The target is the RelE toxin of the bacterial RelEB toxin-antitoxin system.

Target sequence: MRRVFKTRHFARWMRKTELTDAGLCQAVEEMAAGLIDADLGGGVVKKRVGLAGRGKRGGARTLIATNKGDRWFFVYGFEKNERANIDDEELEALQDLAADLLARPARQLDESVADGTLQEICHDKRA

Starting minibinder: SYVARQLMKIYMRPLVLGPTPEEKEETKKYLKETKKELLKEGVPENDKSIKIIDAILDFLNNYKD

A model of the two together, with the target as the first chain:
Amino acid sequence: MRRVFKTRHFARWMRKTELTDAGLCQAVEEMAAGLIDADLGGGVVKKRVGLAGRGKRGGARTLIATNKGDRWFFVYGFEKNERANIDDEELEALQDLAADLLARPARQLDESVADGTLQEICHDKRA
Amino acid sequence: SYVARQLMKIYMRPLVLGPTPEEKEETKKYLKETKKELLKEGVPENDKSIKIIDAILDFLNNYKD
């Protein structure tokens, strides 16, 4: 069963943007079909997510921890005027975090949602 | 450098997941002590490792629950 999450950082950052959860869920559908902007290795992928409900075109760059199957974690985001890319130390640290998130069993993920560390989204794709 | 990579790993988890109050205080204590030791050993204040420590401390000091 596919599960999609936002980390606390991503959720807080996202509130300052025009991104919506629906836009994130569409991005997961696209990535599951192979439409990923960059595979950075170590369970980390990069995806541009479009802005909805504004009438302006553009998007945010997002970094996702994923096994490209049943687990998708939006961990970090930046708009193109903030920075072009993350550096090597940041990527290595993010890959380390991705390994941890992807190794978590369902019970631990349920606990993380309950305590607010993660927000689960895209519930209409269940069962 | 190895030290910079390890410091970034210490930073990434609380950055992404949010620190608990206990993690915030423990990490600040550890980083302040680490910075003192590096400076005592002759690492200049403008070294990448010192800059990363300062960035993490600033993040933790300003983190809103």
């Amino acid at each position: 069963m596919r599960r999609v999450f936002k980390t606390r950082h991503f959720a807080r950052w996202m509130r300052k943007t025009e991104l919506t959860d629906a836009g994130l869920c569409q991005a997961v559908e696209e990535m599951a079909a192979g439409l990923i902007d960059a595979d950075l290795g170590g369970g980390v992928v990069k995806k541009r997510v479009g802005l909805a409900g504004r009438g302006k075109r553009g998007g945010a760059r997002t970094l996702i921890a994923t096994n490209k199957g049943d687990r998708w974690f939006f961990v970090y985001g930046f708009e193109k005027n903030e920075r072009a890319n993350i550096d090597d130390e940041e990527l290595e640290a993010l890959q380390d975090l991705a390994a941890d998130l992807l190794a978590r069993p369902a019970r631990q993920l349920d606990e993380s949602v309950a305590d607010g560390t993660l927000q689960e989204i895209c519930h209409d794709k269940r069962a | 450098s190895y030290v910079a990579r390890q410091l970034m790993k210490i930073y990434m988890r609380p950055l992404v997941l949010g620190p608990t109050p206990e993690e915030k205080e423990e990490t600040k204590k550890y980083l302040k002590e680490t910075k003192k030791e590096l400076l005592k050993e002759g690492v200049p204040e403008n070294d990448k490792s010192i800059k990363i420590i300062d960035a993490i401390l600033d993040f933790l000091n300003n983190y809103k629950d």

All structures and outcomes here are computed, with each effect read from a predicted interface score and none confirmed by experiment.

## Mutant 1: M12N

With M12N, computed binding goes far down from the starting design, which remains the reference. Met12, on the binder's first helix, lies against the target's Glu90, Ala93 and Leu94. Asparagine is shorter and polar, so it probably covers this largely nonpolar patch poorly. The mutant cannot be placed on the target with confidence, leaving its contacts unknown.

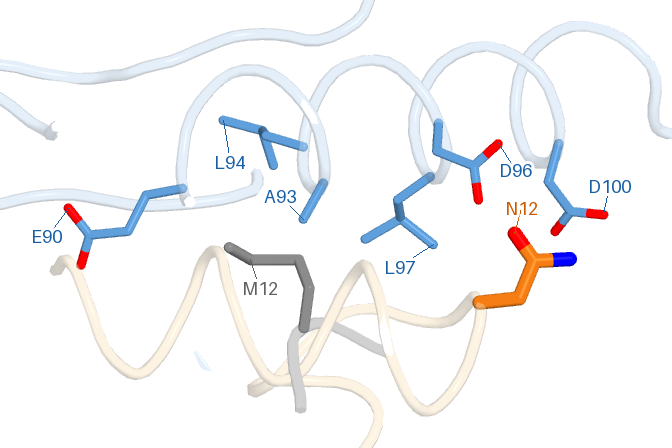
M12N laid onto the reference pose, with the old side chain gray, the new one orange and target residues, including Glu90, Ala93 and Leu94, blue. These views use one predicted model apiece and draw its polar contacts as dashes; the text counts only contacts that most of the models share.

## Mutant 2: P14A + D65Q

P14A + D65Q is far superior by the score and becomes the reference. Binder position 14 has no steady target contact before or after, and the terminal residue 65 keeps its backbone hydrogen bond to the target's Arg12. Elsewhere, the binder's Leu17 gains a backbone hydrogen bond to target Arg8, while Met8 and Tyr63 lose packing against target Ala93 and Arg12 respectively, and Lys9 loses its salt bridge to target Glu92.

These shifts hardly explain so large a gain. Replacing proline may let the first helix take a better shape, but neither edit is tested alone.

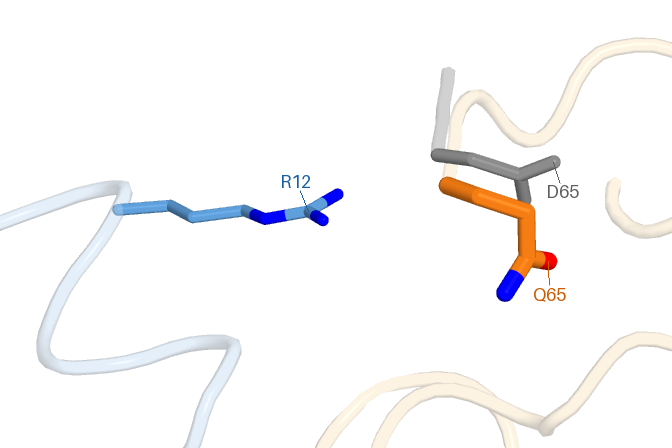
D65Q beside the target's Arg12.

## Mutant 3: L17W

L17W is inferior by the score and is dropped. Leu17, on the first helix, rests on the target's Leu97 and Thr117. Tryptophan keeps both and also reaches target Leu101, Arg104 and Leu118, but loses the backbone hydrogen bond to Arg8. The neighbouring binder residue Val16 loses its own backbone bonds to target Thr7 and His9. The bulky ring seems to gain packing by pulling this stretch of backbone out of position.

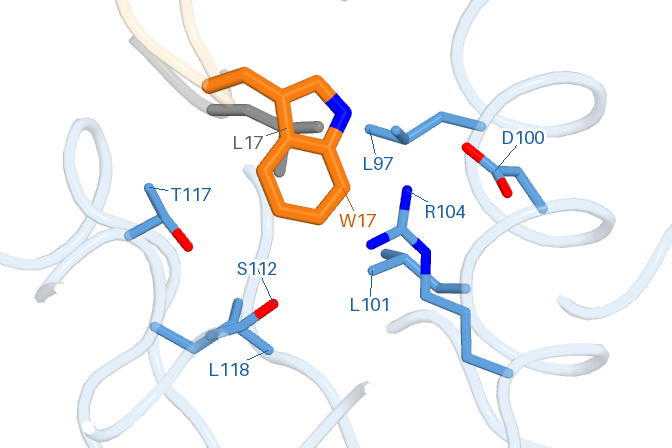
L17W among target residues including Leu97, Leu101, Arg104, Thr117 and Leu118.

## Mutant 4: Y63E

Computed binding goes down sharply with Y63E, so the reference stands. In the binder's C-terminal loop, the hydrogen bond from Tyr63 to the target's Arg12 becomes a salt bridge, while Lys64 and Gln65 lose their backbone hydrogen bonds to that arginine. Glutamate may draw Arg12 away from the loop's backbone, with the new charge pair a poor substitute.

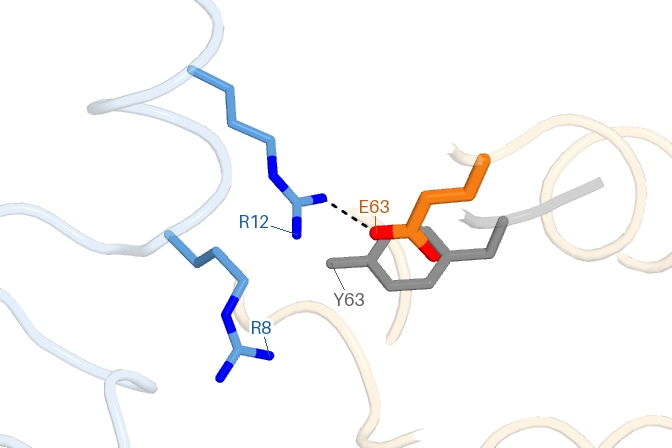
Y63E with the target's Arg8 and Arg12.

## Mutant 5: E41Q

E41Q leaves computed binding about where it is and is not carried forward. Neither side chain makes steady contact with the target from this position on the binder's second helix, which probably explains why removing the charge matters so little.

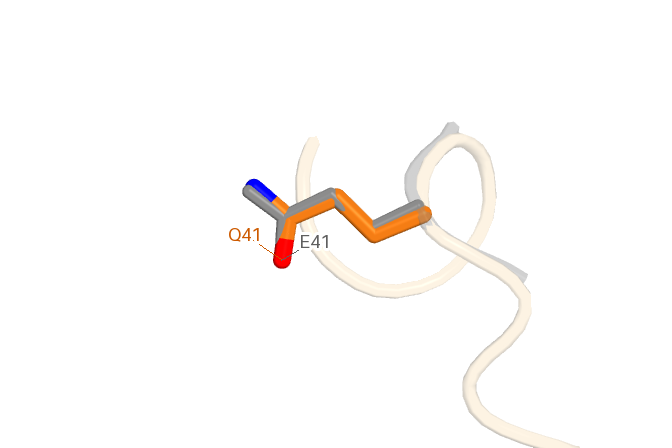
E41Q, with no target residue near enough to draw.

## Mutant 6: K48N + K64R

By the score, K48N + K64R is about level with the reference, which is retained. Asn48, on the binder's third helix, gives up the salt bridge that lysine makes with the target's Glu89. Binder residue 64 holds target Arg12 through its backbone, which arginine can do as well as lysine. The salt bridge looks dispensable, unless the two edits offset each other.

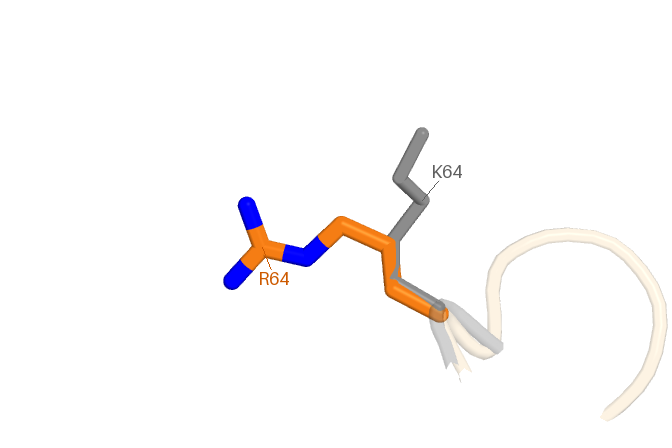
K64R, with no target residue within drawing distance.

## Mutant 7: M12L + R13N

M12L + R13N is far inferior by the score, and neither edit is kept. In the reference, the binder's Met12 covers target Glu90, Ala93 and Leu94, while Arg13 pairs with target Asp96 and Asp100 and leans on Leu97. The mutant has no reliable predicted placement. Branched leucine may fit less well than flexible methionine, and asparagine lacks arginine's reach and charge, but their shares of the loss cannot be separated.

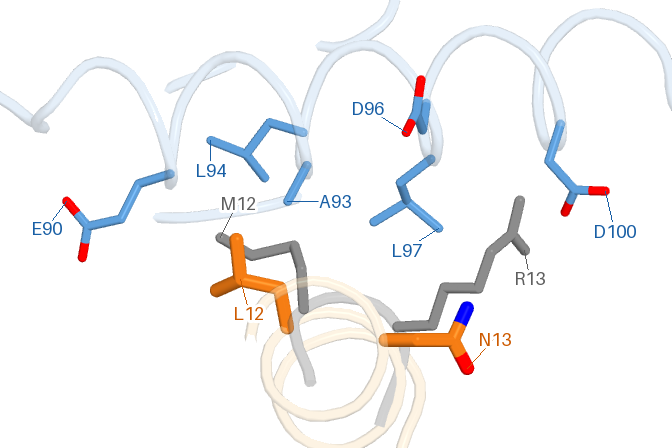
M12L + R13N with the target's Glu90, Ala93, Leu94, Asp96, Leu97 and Asp100.

## Mutant 8: L15K + K48R

Computed binding barely moves with L15K + K48R, and the reference stays. Leu15, on the first helix, only grazes the target's His9 and Tyr76. Lysine does the same and also brushes Glu90. The binder's Arg48 preserves the salt bridge to target Glu89, and Val16 gains packing against target Tyr76. Position 15 appears peripheral enough to accept a charge.

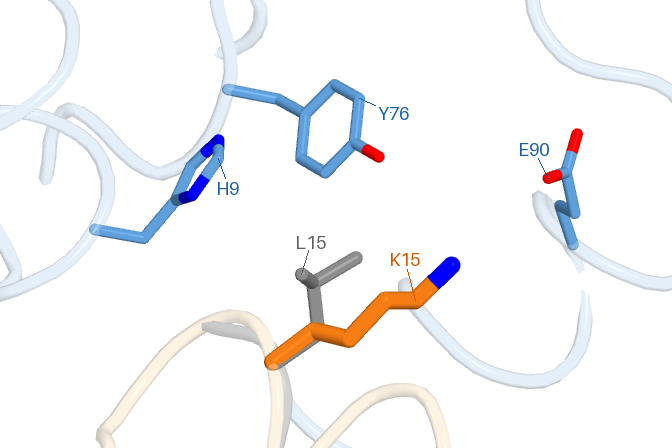
L15K near the target's His9, Tyr76 and Glu90.

## Mutant 9: R5K

R5K scores about the same as the reference and is set aside. Early in the binder's first helix, lysine keeps arginine's salt bridge to the target's Glu92 and also packs against it. Either long, positive side chain seems to suit this acidic partner.

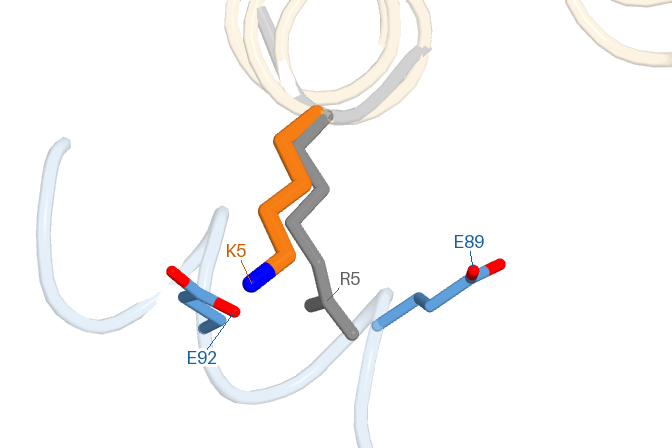
R5K with the target's Glu89 and Glu92.

## Mutant 10: R5Y + R13V

With R5Y + R13V, computed binding goes down, and the reference holds. The binder's Tyr5 lies against target Glu92 but cannot form a salt bridge. Val13 loses the bridges to target Asp96 and Asp100 and scarcely reaches Leu97, while binder Tyr63 regains packing on target Arg12. The cost could come from lost charge pairing, or from valine's short reach and poor fit to a helix. Neither edit is isolated.

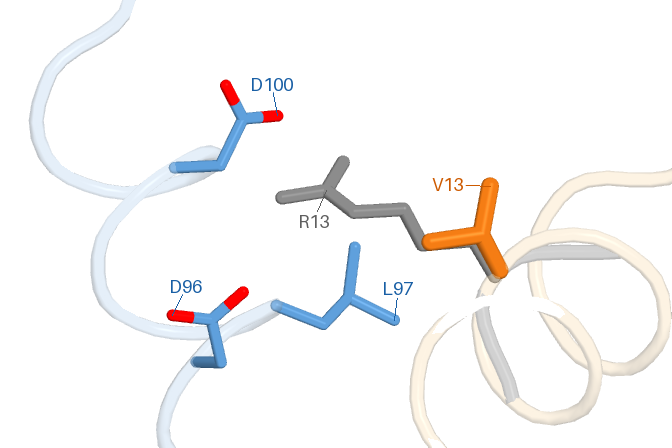
R13V facing the target's Asp96, Leu97 and Asp100.

## Mutant 11: M8N + V16Y

M8N + V16Y sends computed binding far down and is discarded. In the reference's first helix, Met8 rests on target Glu89, and Val16 nestles against target Thr7, Val75 and Leu97 while its backbone bonds to Thr7 and His9. The prediction finds no dependable arrangement for the mutant. Tyrosine may be too large for valine's niche, and asparagine may weaken the helix and its packing; either could be responsible.

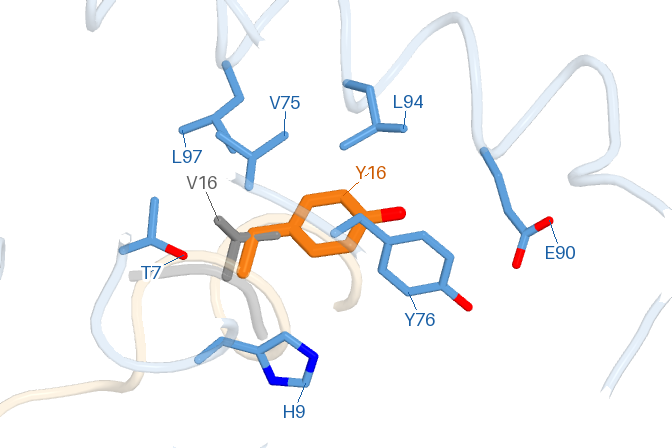
V16Y among target residues including Thr7, His9, Val75, Tyr76 and Leu97.

## Mutant 12: K9Y

K9Y makes no clear difference to the score and is not adopted. Lys9, on the first helix, contacts the target's Ala93 and forms a salt bridge with Asp96, whereas tyrosine lies against Asp96 and Leu97. The binder's Arg5 picks up a bridge to Asp96 and packing on target Glu92, and Leu15 settles against target Tyr76. These new contacts plausibly make up for the lost charge.

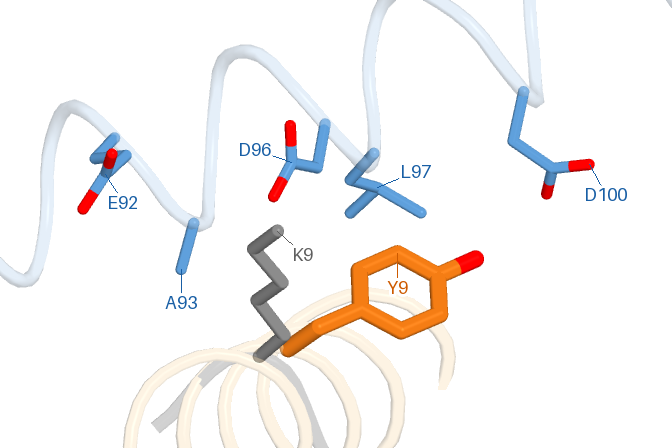
K9Y with target residues including Glu92, Ala93, Asp96 and Leu97.

## Mutant 13: I56A

Computed binding goes up with I56A, which joins P14A + D65Q in the new reference. Position 56, on the binder's third helix, has no steady target contact with either side chain. Elsewhere in the binder, Lys9 switches its salt bridge from target Asp96 to Glu92, Arg5 gains packing on Glu92, and Met12 trades target Glu90 for Tyr76. A smaller residue may let the helices settle differently, though the contacts give no direct explanation.

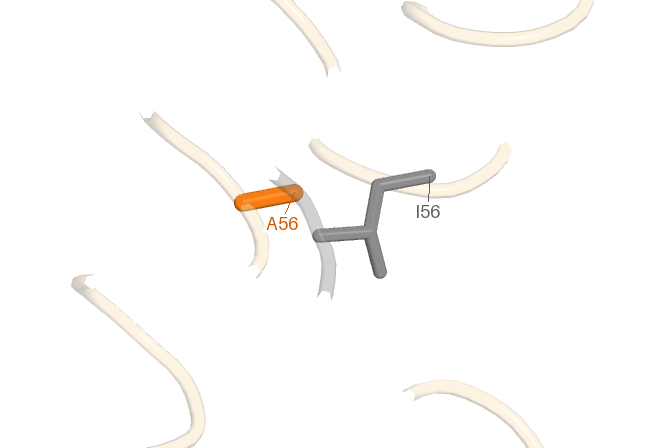
I56A, with no target residue close enough to appear.

## Mutant 14: L17V

L17V is far inferior to the new reference by the score and is dropped. Leucine spans the target's Leu97 and Thr117, but valine reaches only Leu97. The binder's Arg5 and Tyr63 also lose their packing on target Glu92 and Arg12 respectively. Together with L17W, this suggests a narrow size requirement, with valine too short and tryptophan too bulky.

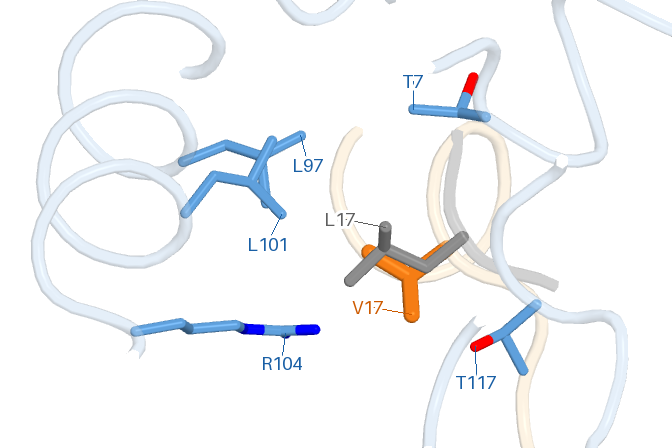
L17V with the target's Thr7, Leu97, Leu101, Arg104 and Thr117.

## Mutant 15: L15Y

The score is essentially unchanged by L15Y, so leucine stays. In this reference, binder Leu15 sits against the target's His9 and Tyr76, and tyrosine does likewise. The binder's Met12 moves from target Tyr76 back to Glu90, and Leu17 gains packing on target Thr7. Meanwhile, Lys48 loses a salt bridge to target Asp87, and Tyr63 its packing on target Arg12. These exchanges appear to balance.

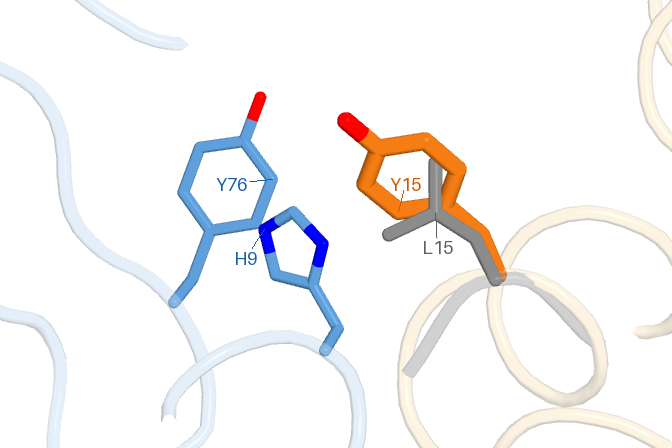
L15Y beside the target's His9 and Tyr76.

## Mutant 16: R13H

Computed binding holds about steady with R13H, and the reference is kept. The binder's Arg13 forms salt bridges with target Asp96 and Asp100 but also sits near the like charge of target Arg104. Histidine gives up the bridges, avoids that repulsion and packs against target Leu97. The trade seems even, suggesting that position 13 can do without a charge if it keeps useful packing.

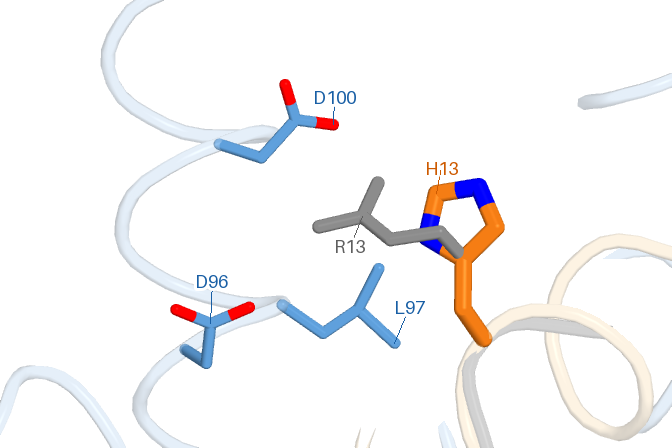
R13H facing the target's Asp96, Leu97 and Asp100.

## Mutant 17: Y63F

Y63F is on a par with the reference by the score and is not taken up. The binder's Tyr63 now rests against target Arg12, and phenylalanine contacts both Arg12 and Arg8. Binder Lys48 loses its packing on target Glu89. The hydroxyl appears unnecessary here, and comparison with Y63E suggests that the aromatic ring is the useful part.

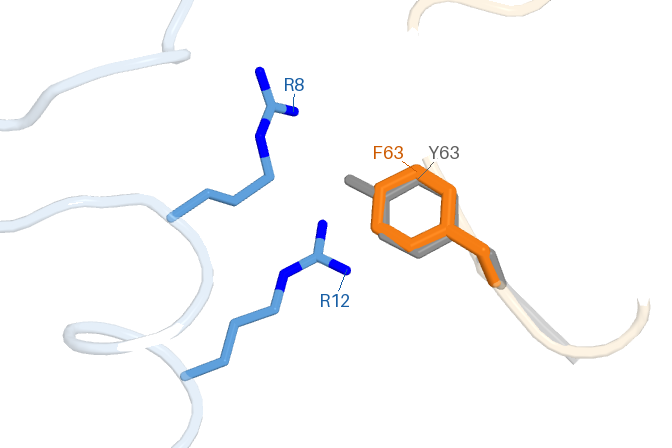
Y63F with the target's Arg8 and Arg12.

## Mutant 18: V43K + K48R

V43K + K48R leaves computed binding much the same, and neither edit is carried forward. Binder position 43 lies in a loop and has no steady target contact in either form. Arg48 keeps lysine's salt bridges to the target's Asp87 and Glu89 while losing the packing on Glu89, so the charge pairing is preserved.

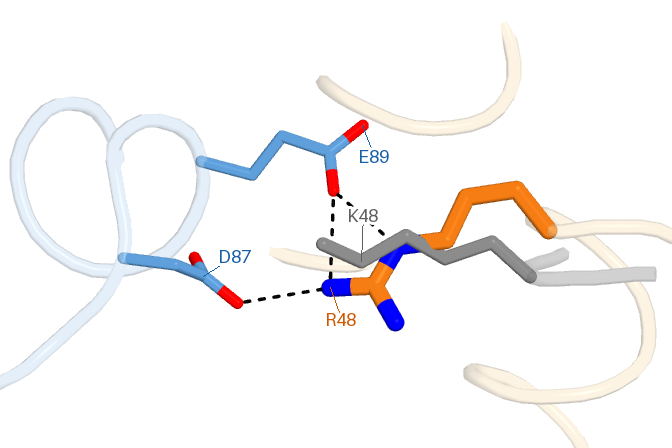
K48R with the target's Asp87 and Glu89.

## The design and what the predictions favor

The best-ranked design is mutant 13, carrying P14A + I56A + D65Q. It is far superior to the start by the score, and its interface is predicted with confidence.

Final sequence: SYVARQLMKIYMRALVLGPTPEEKEETKKYLKETKKELLKEGVPENDKSIKIIDAALDFLNNYKQ

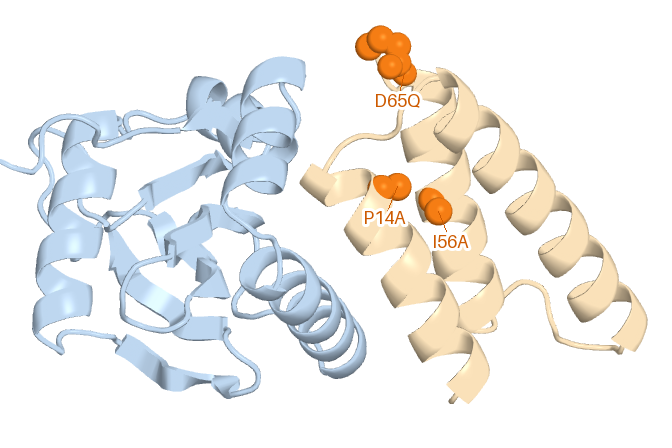
The whole final complex, with the target pale blue, the binder pale orange and the side chains changed by P14A + I56A + D65Q as orange spheres.

The predictions favor a first helix with closely fitted nonpolar side chains. Binder Met12 covers target Tyr76, Ala93 and Leu94, and Leu17 spans target Leu97 and Thr117. Between them, Val16 fits against target Thr7, Val75 and Leu97, with its backbone bonded to Thr7 and His9. Met8 lies on target Glu89 and Glu90, although its importance and that of Val16 are tested only together. In the binder's terminal loop, the predictions favor an aromatic residue at 63, with the backbone of 64 and 65 holding target Arg12.

Positive side chains at binder positions 5, 9, 13 and 48 complement the target's acidic stretch from Asp87 to Asp100, but individual salt bridges often appear replaceable, and position 15 accepts varied chemistry. Away from the contacts, alanine is favored at 56, as is alanine at 14 when paired with glutamine at 65.

The predictions disfavor asparagine at 12, valine or tryptophan at 17, and glutamate at 63, along with the combinations M12L + R13N, R5Y + R13V and M8N + V16Y. Extra packing or a new salt bridge does not raise computed binding where it comes at the expense of backbone hydrogen bonds to the target's Thr7, His9 or Arg12.